Designing a nanobody against a Persephonella CZB domain

Let's begin with an arginine. It stands on one of the target's helices, where our starting nanobody meets it in three ways: a salt bridge, a backbone hydrogen bond and a tyrosine resting against it. The target is a CZB domain-containing protein from an unclassified Persephonella.

Here is its sequence, possibly a single domain: MKKINELAEDIDIYISQHAIYINRLEKAIEGKLEFKPTDCHSCAFGKAIDLIKDECMENLPENLKTLFKEIYDLHCEFHNISKNILESKEKEKQLEKIKDISTKLFQKLLQFKNTAKKEPTTI

And here is the starting nanobody: QVQLVESGGGLVQAGGSLRLSCAASGYTPRYFGFGWFRQAPGKEREGVAAMDSGESYTLYADSVKGRFTISRDKGKNTVYLQMDSLKPEDTATYYCAAAKIFQTFSDFSQWGQGTQVTVSS

A model of the two together, with the target as the first chain:
């Protein structure tokens, strides 16, 4: 309950951190930066949503539960692709895919933020 | 408010090693990045090492690259600075710092009280 409100309050920060992650990844692909892409459980957002999945998801209203599952899966797909991109022979294709996924993820995050504000009694 | 308490400073011979610790308490959101800064007498405070919340990116001052390592405790809000091959020029008060969103050393704005490191020849 409190964790859902905290997640909603911090969504803009998590979006900013993943935008910075993409920028660092681009620079690492160009050889301009040392960067260690990580799995979806290691970042601050990943740790926050792992706790919600483990402790709170079953108590979410159905529309928030559906949205949360979509966010969770998109976020892990983002990290799964980025984790291996520096060793890939198709770096440009993989980066384009990461950007497409991040666009969907950020839209869902903003939707989650707005939906959580409209249903404060259950969260 | 995040509260930052440094420890581990002291007197050490040139060429020696020292490990600084920073305990973070109070308001410590998971997205905080952490860093180490230092200030020698008569000089401006300068960035030494910093790390983002995901540990995917670390930043070091050129003067400490290869000698200093920033790290973080997995189960605790504790940040470390391992200082190897210490030189007299490393003598300073060392500060732990936090940033909401970290890109460069200039993003840090919340500070501990510092711990003294003195490197003798």
């Amino acid at each position: 309950m409190k964790k859902i409100n905290e997640l909603a309050e911090d969504i803009d920060i998590y979006i900013s951190q993943h935008a910075i992650y993409i920028n660092r990844l681009e620079k690492a692909i160009e050889g301009k930066l040392e960067f260690k892409p990580t799995d979806c459980h290691s970042c601050a957002f990943g740790k926050a949503i792992d706790l919600i999945k483990d402790e709170c998801m079953e108590n979410l209203p159905e529309n928030l539960k559906t949205l949360f599952k979509e966010i969770y899966d998109l976020h892990c797909e983002f990290h799964n692709i980025s984790k291996n991109i520096l060793e890939s022979k198709e770096k440009e294709k993989q980066l384009e895919k990461i950007k497409d996924i991040s666009t969907k993820l950020f839209q869902k995050l903003l939707q989650f933020k707005n939906t959580a504000k409209k249903e404060p009694t259950t969260i | 408010q995040v509260q930052l308490v440094e420890s581990g400073g002291g007197l050490v011979q040139a060429g020696g090693s020292l490990r600084l610790s920073c305990a973070a308490s109070g308001y410590t959101p998971r997205y905080f990045g952490f860093g180490w800064f230092r200030q020698a007498p008569g000089k401006e405070r300068e960035g030494v090492a910093a790390m983002d919340s995901g540990e995917s990116y670390t930043l070091y001052a050129d003067s400490v690259k290869g000698r200093f390592t920033i790290s973080r405790d997995k189960g605790k809000n504790t940040v470390y600075l391992q200082m190897d091959s210490l030189k007299p020029e490393d003598t300073a008060t060392y500060y732990c710092a936090a940033a909401k969103i970290f890109q460069t050393f200039s993003d840090f704005s919340q500070w501990g009280q510092g711990t003294q490191v003195t490197v003798s020849s």

Every structure and outcome you'll meet is computed, and none is measured. Numbering runs sequentially along each chain, without an antibody scheme. Each variant is compared with its parent, the best design so far.

1. We start with Tyr31→Ile, Gly54→Pro, Ser56→Gly and Lys100→Glu in the binder. On the target, Tyr31 contacts Asp10, Ile13, Tyr14 and Gln17; Gly54 grazes Thr38, Ser42 and Cys43; Ser56 meets Phe35 and Lys36; and Lys100 touches Ile13. The result is a predicted loss. Pro54 fits closer, but Ile31 disengages and Gly56 leaves target Phe35, so lost packing may outweigh the new contacts.

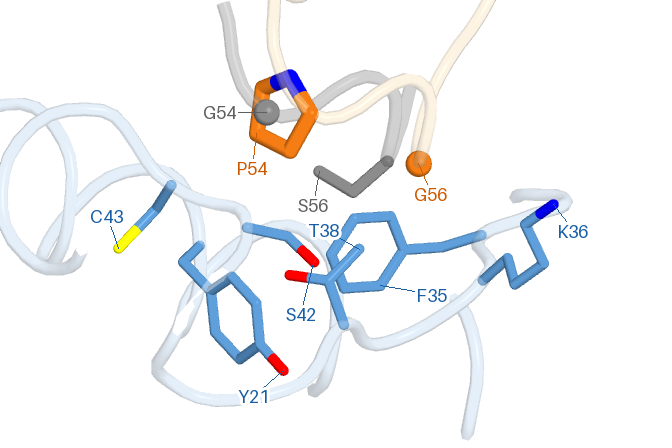
Ser56→Gly and Gly54→Pro, with old side chains gray, new ones orange, and target residues, including Phe35, Lys36 and Cys43, blue. In every panel, a dashed line is a polar contact in that particular model; the text goes by what most predictions agree on, which may be fewer bonds.

2. Next come Thr28→Ile and Lys100→Arg. Thr28 has no stable partner, while Lys100 leans on target Ile13. Predicted affinity is higher, and both substitutions carry forward. Arg100 keeps that contact and adds a salt bridge to target Asp10, plausibly through its longer reach, though we can't separate its effect from that of noncontacting Ile28. The binder shifts, bringing Pro29 to target Ala48 and Arg30 to target Glu6 and Glu9.

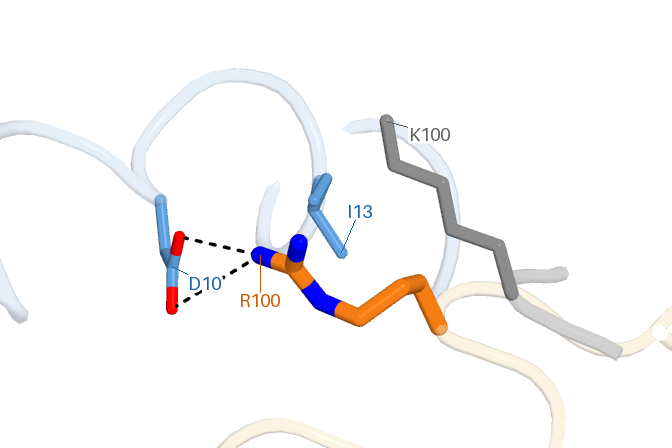
Lys100→Arg beside target Asp10 and Ile13.

3. Now take Pro29→Phe and Gln103→Lys. Pro29 touches target Ala48; Gln103 touches target Ile20, and its backbone bonds to target Arg24. The pair is predicted to be tolerated, with little change, so the parent stays. Phe29 finds no partner and Lys103 keeps only the packing. Binder Arg30 trades its salt bridges for contacts with target Lys47, perhaps an even exchange.

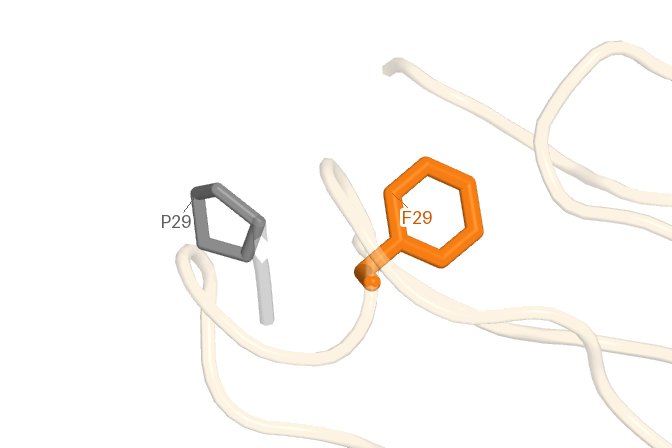
Pro29→Phe, with the old binder laid onto the new pose and no target residue close enough to draw.

4. Here Gln103→Lys comes with Ser53→Ala. Gln103 sits as before, and Ser53 hydrogen-bonds to the backbone of target Ala44. This variant is a poorer predicted binder. Ala53 only brushes the target, and the pose moves. Since Lys103 appeared in a tolerated pair, suspicion falls on the missing serine hydroxyl.

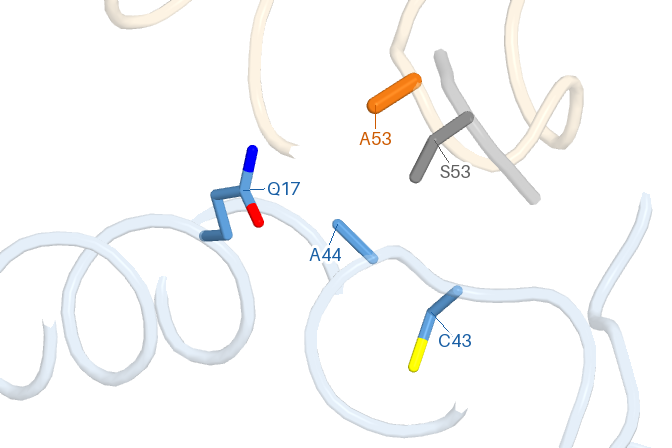
Ser53→Ala near target Gln17, Cys43 and Ala44.

5. Consider Phe32→Met, Asp52→Asn, Tyr57→Arg and Ile101→Thr. Phe32 nestles among target Ile13, Tyr14, Gln17, Ala44 and Phe45. Asp52 grazes target Arg24, Tyr57 lies against target Arg24, Leu33 and Phe35, and Ile101 meets target Ser16 and Ile20. We get a large predicted loss, with no reliable pose. Reduced nonpolar packing and a positive charge near the target's arginine are possible causes.

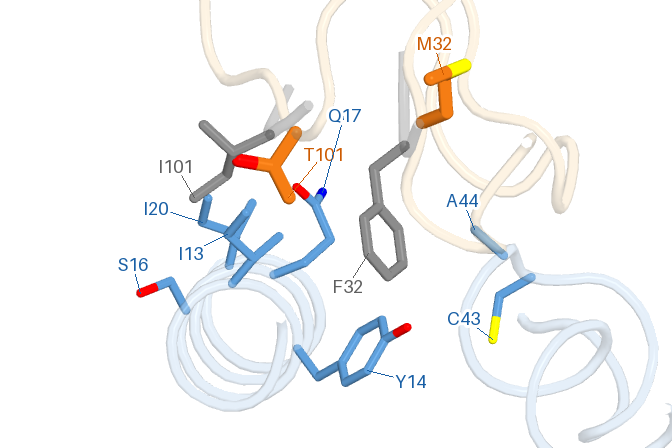
Phe32→Met and Ile101→Thr laid onto the parent's pose, near target Ile13, Tyr14, Ser16 and Ile20.

6. What about Tyr27→Leu and Phe102→Val? Tyr27 skims target Glu6, and the Phe102 backbone bonds to target Gln17 and Arg24. Predicted affinity is much lower. Leu27 makes no lasting contact, and Val102 keeps only the arginine bond as the binder shifts. Branched valine may reshape CDR3, but neither substitution is tested alone.

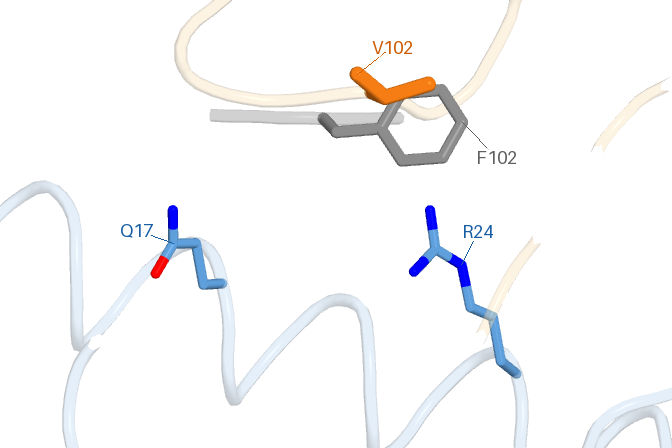
Phe102→Val with target Gln17 and Arg24.

7. We turn to Ser53→Leu, Gly54→Val, Tyr57→Gln and Ile101→Gln. The old residues face target Ala44, Cys43, Phe35 and Ile20, respectively. The set is predicted to be severely damaging. No convincing pose emerges, so we can only suspect crowding in CDR2 and a poor match between glutamines and nonpolar surfaces.

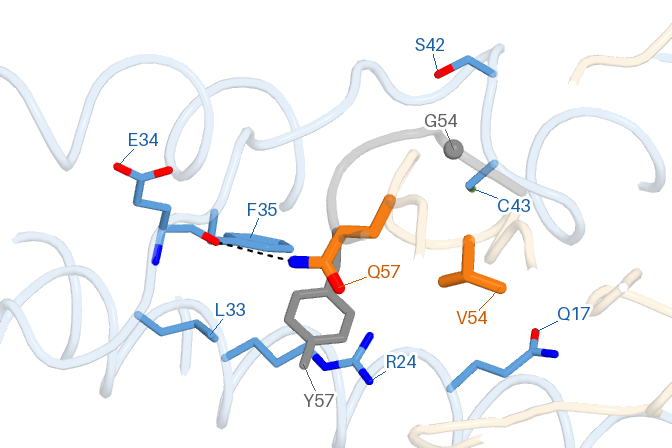
Tyr57→Gln and Gly54→Val near target Arg24, Leu33, Phe35 and Cys43.

8. Arg30→Tyr and Phe32→Ser both lie in CDR1. Arg30 forms salt bridges with target Glu9 and Asp10, while Phe32 occupies the patch around target Tyr14. The variant underperforms badly in silico. Tyr30 rests on target Asp10 and Tyr14, and Ser32 reaches only target Gln17. Losing charge pairing and ring burial could both contribute.

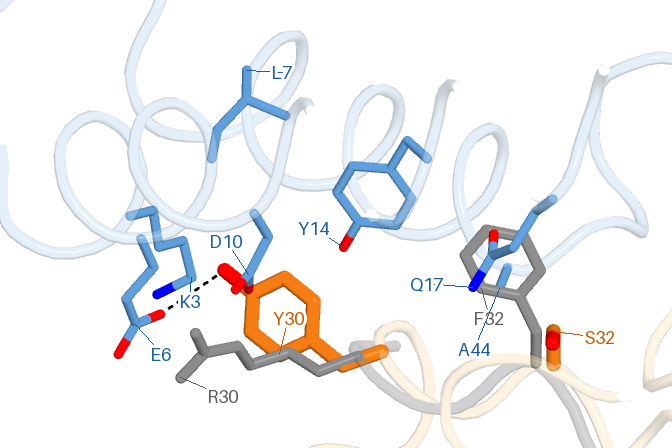
Arg30→Tyr and Phe32→Ser with target Glu6, Asp10, Tyr14 and Gln17.

9. Over in CDR2, we have Ser53→Asp, Gly54→Ala, Ser56→Phe and Tyr57→His. The original stretch follows the target from Leu33 to Ala44, with Ser56 bonded backbone to backbone with target Lys36. Predicted affinity drops steeply. The binder can't be placed with confidence, perhaps because such a close approach leaves little room for larger side chains.

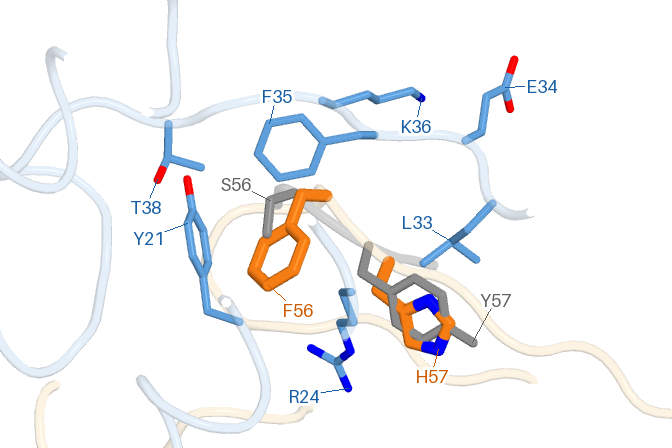
Ser56→Phe and Tyr57→His beside target Arg24, Phe35 and Lys36.

10. This variant combines Phe32→Ile, Tyr57→His, Ile101→Leu and Phe102→Asn. The old residues' target partners include Tyr14, Leu33, Ile20 and Gln17, respectively. It is a far poorer predicted binder. Leu101 adds target Ile13, but Ile32 disengages, His57 loses target Leu33 and Asn102 loses target Gln17. The smaller replacements may fail to fill the space the original rings occupy.

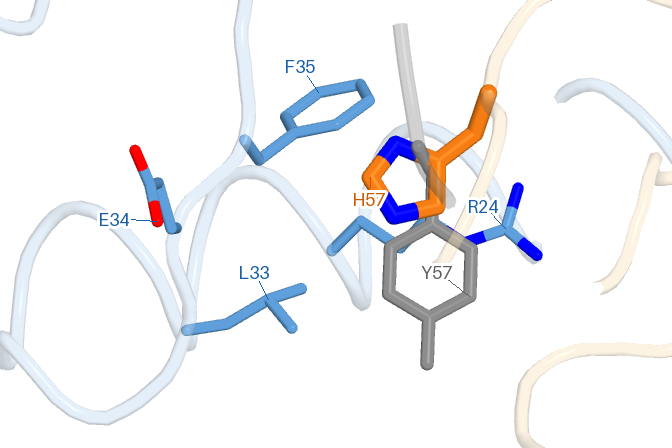
Tyr57→His with target Arg24, Leu33, Glu34 and Phe35.

11. Now try Arg30→Lys, Ser53→Asn, Gly54→Leu and Ser56→Asn. Arg30 pairs with target Glu9 and Asp10, and the small CDR2 residues lie by target Ala44, Cys43 and Lys36. A large predicted loss follows. Lys30 retains only target Asp10. Leu54 gains a backbone bond to target Ala44, but Asn53 and Asn56 lack the serines' hydrogen bonds, suggesting that added bulk displaces the loop.

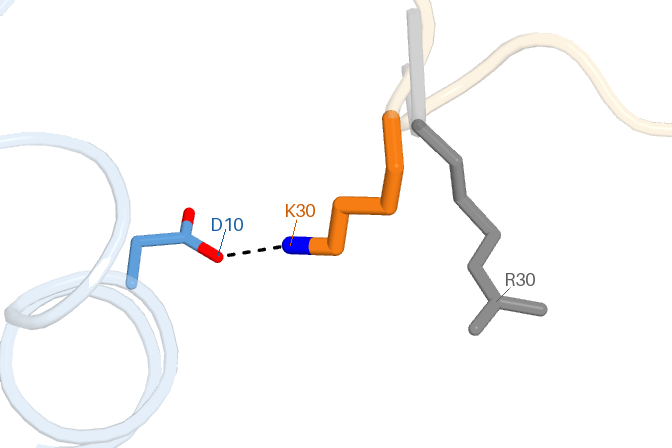
Arg30→Lys near target Asp10, with the old binder laid onto the new pose.

12. Next are Phe32→Tyr, Ser53→Ala, Gln103→Lys and Thr104→Gly. Phe32 and Ser53 share target Ala44, Gln103 meets target Ile20 and Arg24, and Thr104 has no steady partner. Predicted affinity is far lower. Tyr32 leaves the patch and Ala53 lacks the hydrogen bond. The patch may not accommodate an extra hydroxyl, though the other substitutions cloud that reading.

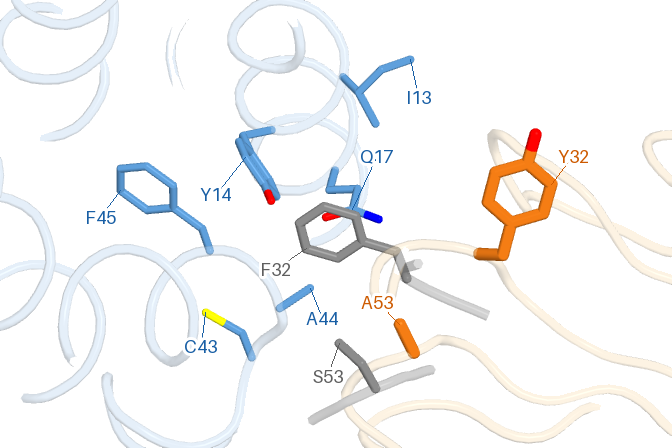
Phe32→Tyr and Ser53→Ala among target Ile13, Tyr14, Ala44 and Phe45.

13. Take Pro29→Phe, Gly33→Ala, Phe34→Val and Gln103→Lys. Pro29 touches target Ala48 and Gln103 meets target Ile20 and Arg24; Gly33 and Phe34 make no stable contact. We see a predicted gain, and all four carry forward. Of the new residues, only Lys103 touches the target, at Ile20. The binder shifts, setting Arg30 against target Lys47 and Tyr31 against target Ala44. Comparison with variant 3 points to Ala33 and Val34 as a pair, perhaps acting through CDR1's shape, since direct contacts don't explain their effect.

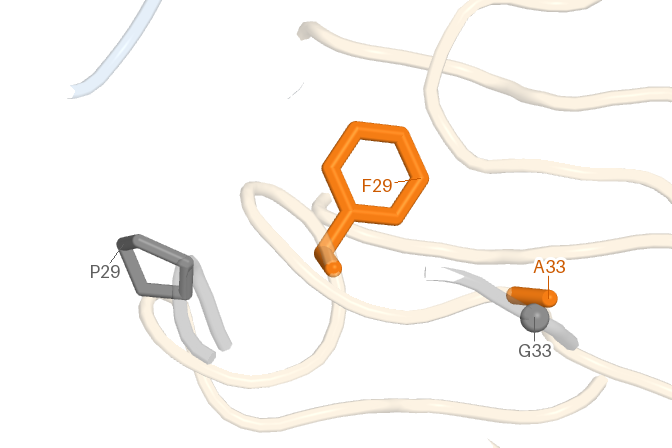
Pro29→Phe and Gly33→Ala, with the old binder laid onto the new pose and no target residue within drawing range.

14. We move to Tyr27→Arg and Tyr31→Trp. Tyr27 now brushes target Asp10, while Tyr31 lies on target Ala44, Lys47 and Ala48. The pair underperforms in silico. Trp31 keeps those partners and adds target Leu51, while Arg27 finds none. The contacts offer no clear explanation.

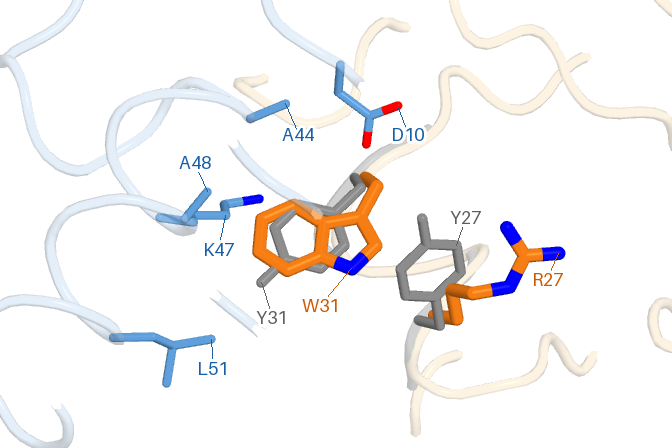
Tyr31→Trp and Tyr27→Arg with target Asp10, Ala44, Lys47, Ala48 and Leu51.

15. Here we have Gly54→Ser, Ser56→Asp, Tyr57→Phe and Ile101→Phe. The old CDR2 residues line the target loop carrying Phe35 and Lys36, and Ile101 covers target Ile13 and Ser16. The combination is predicted to be highly damaging. Phe57 preserves the tyrosine's contacts, but Asp56 loses the bond to target Lys36, Ser54 bonds to target Ala44, and Phe101 moves to target Ile20. Both loops appear to be pushed out of register.

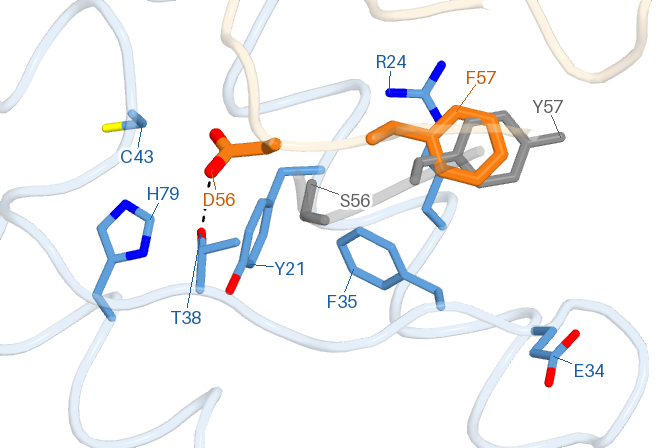
Ser56→Asp and Tyr57→Phe near target Tyr21, Arg24, Phe35 and Thr38.

16. What about Val34→Tyr and Ser53→Ala? Val34 has no target partner, and the Ser53 backbone now bonds to target Lys47. The predicted loss is large. Tyr34 remains out of contact, Ala53 loses that bond, and binder Arg100 lets go of target Tyr14. Alanine has the same backbone groups as serine, so either substitution may act by repositioning the loops.

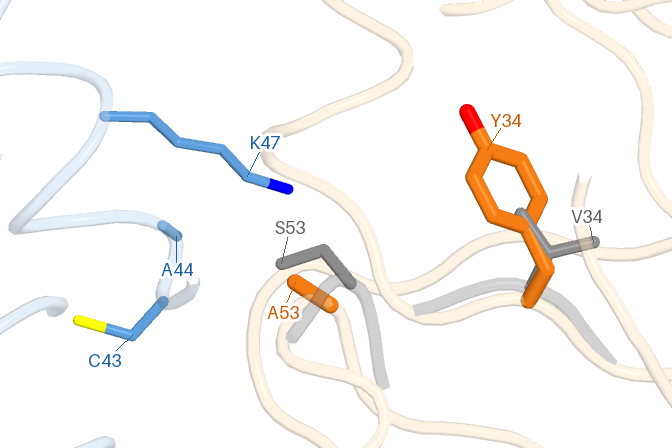
Ser53→Ala and Val34→Tyr with target Cys43, Ala44 and Lys47.

17. Consider Tyr31→Gln and Arg100→Met. Tyr31 covers target Ala44, Lys47 and Ala48, while Arg100 engages target Asp10, Ile13, Tyr14 and Gln17. This is a much poorer predicted binder. Gln31 keeps only target Ala44. Met100 preserves the packing and backbone bond, but loses the salt bridge and the hydrogen bond to target Tyr14. Both changes plausibly contribute.

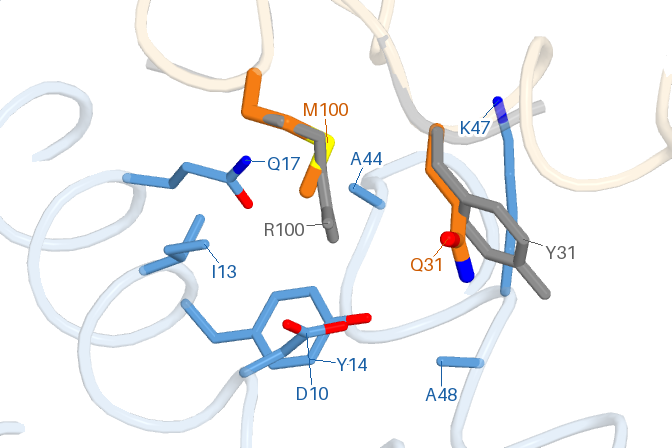
Tyr31→Gln and Arg100→Met with target Asp10, Ile13, Tyr14, Ala44 and Lys47.

So the best design is variant 13, a far better predicted binder than the start, with a confidently modelled interface. It carries Thr28→Ile, Pro29→Phe, Gly33→Ala, Phe34→Val, Lys100→Arg and Gln103→Lys.

Here is its sequence: QVQLVESGGGLVQAGGSLRLSCAASGYIFRYFAVGWFRQAPGKEREGVAAMDSGESYTLYADSVKGRFTISRDKGKNTVYLQMDSLKPEDTATYYCAAARIFKTFSDFSQWGQGTQVTVSS

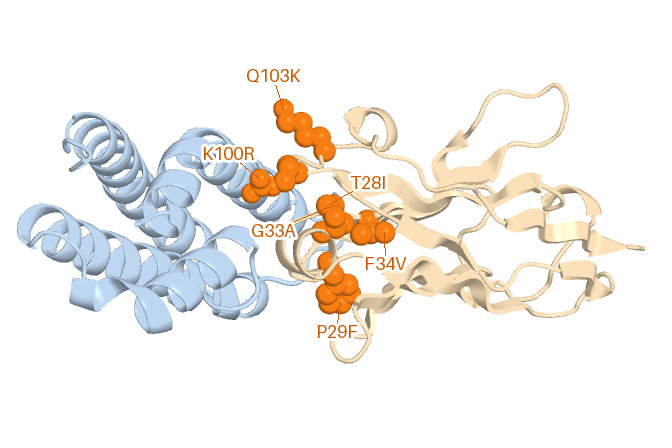
The final complex, with the target pale blue, the binder pale orange, and side chains that differ from the start as orange spheres.

What does this target want? Remembering that substitutions come in groups, we can say the predictions favor arginine at binder position 100, pairing with target Asp10 and bonding to target Tyr14. Beside it, Ile101 covers target Ile13 and Ser16, the Phe102 backbone meets target Arg24, and a long side chain at 103 rests on target Ile20.

In CDR2, they favor small residues, Ser53, Gly54 and Ser56, which let the backbone approach closely, followed by a six-membered aromatic ring at 57 against target Arg24, Leu33 and Phe35. In CDR1, they favor Arg30 and Tyr31 around target Lys47, with phenylalanine retained at 32 and compact Ala33 and Val34 away from the interface.

What they discourage is crowding CDR2, putting polar side chains in place of the packing residues, and assuming that an extra contact means higher predicted affinity.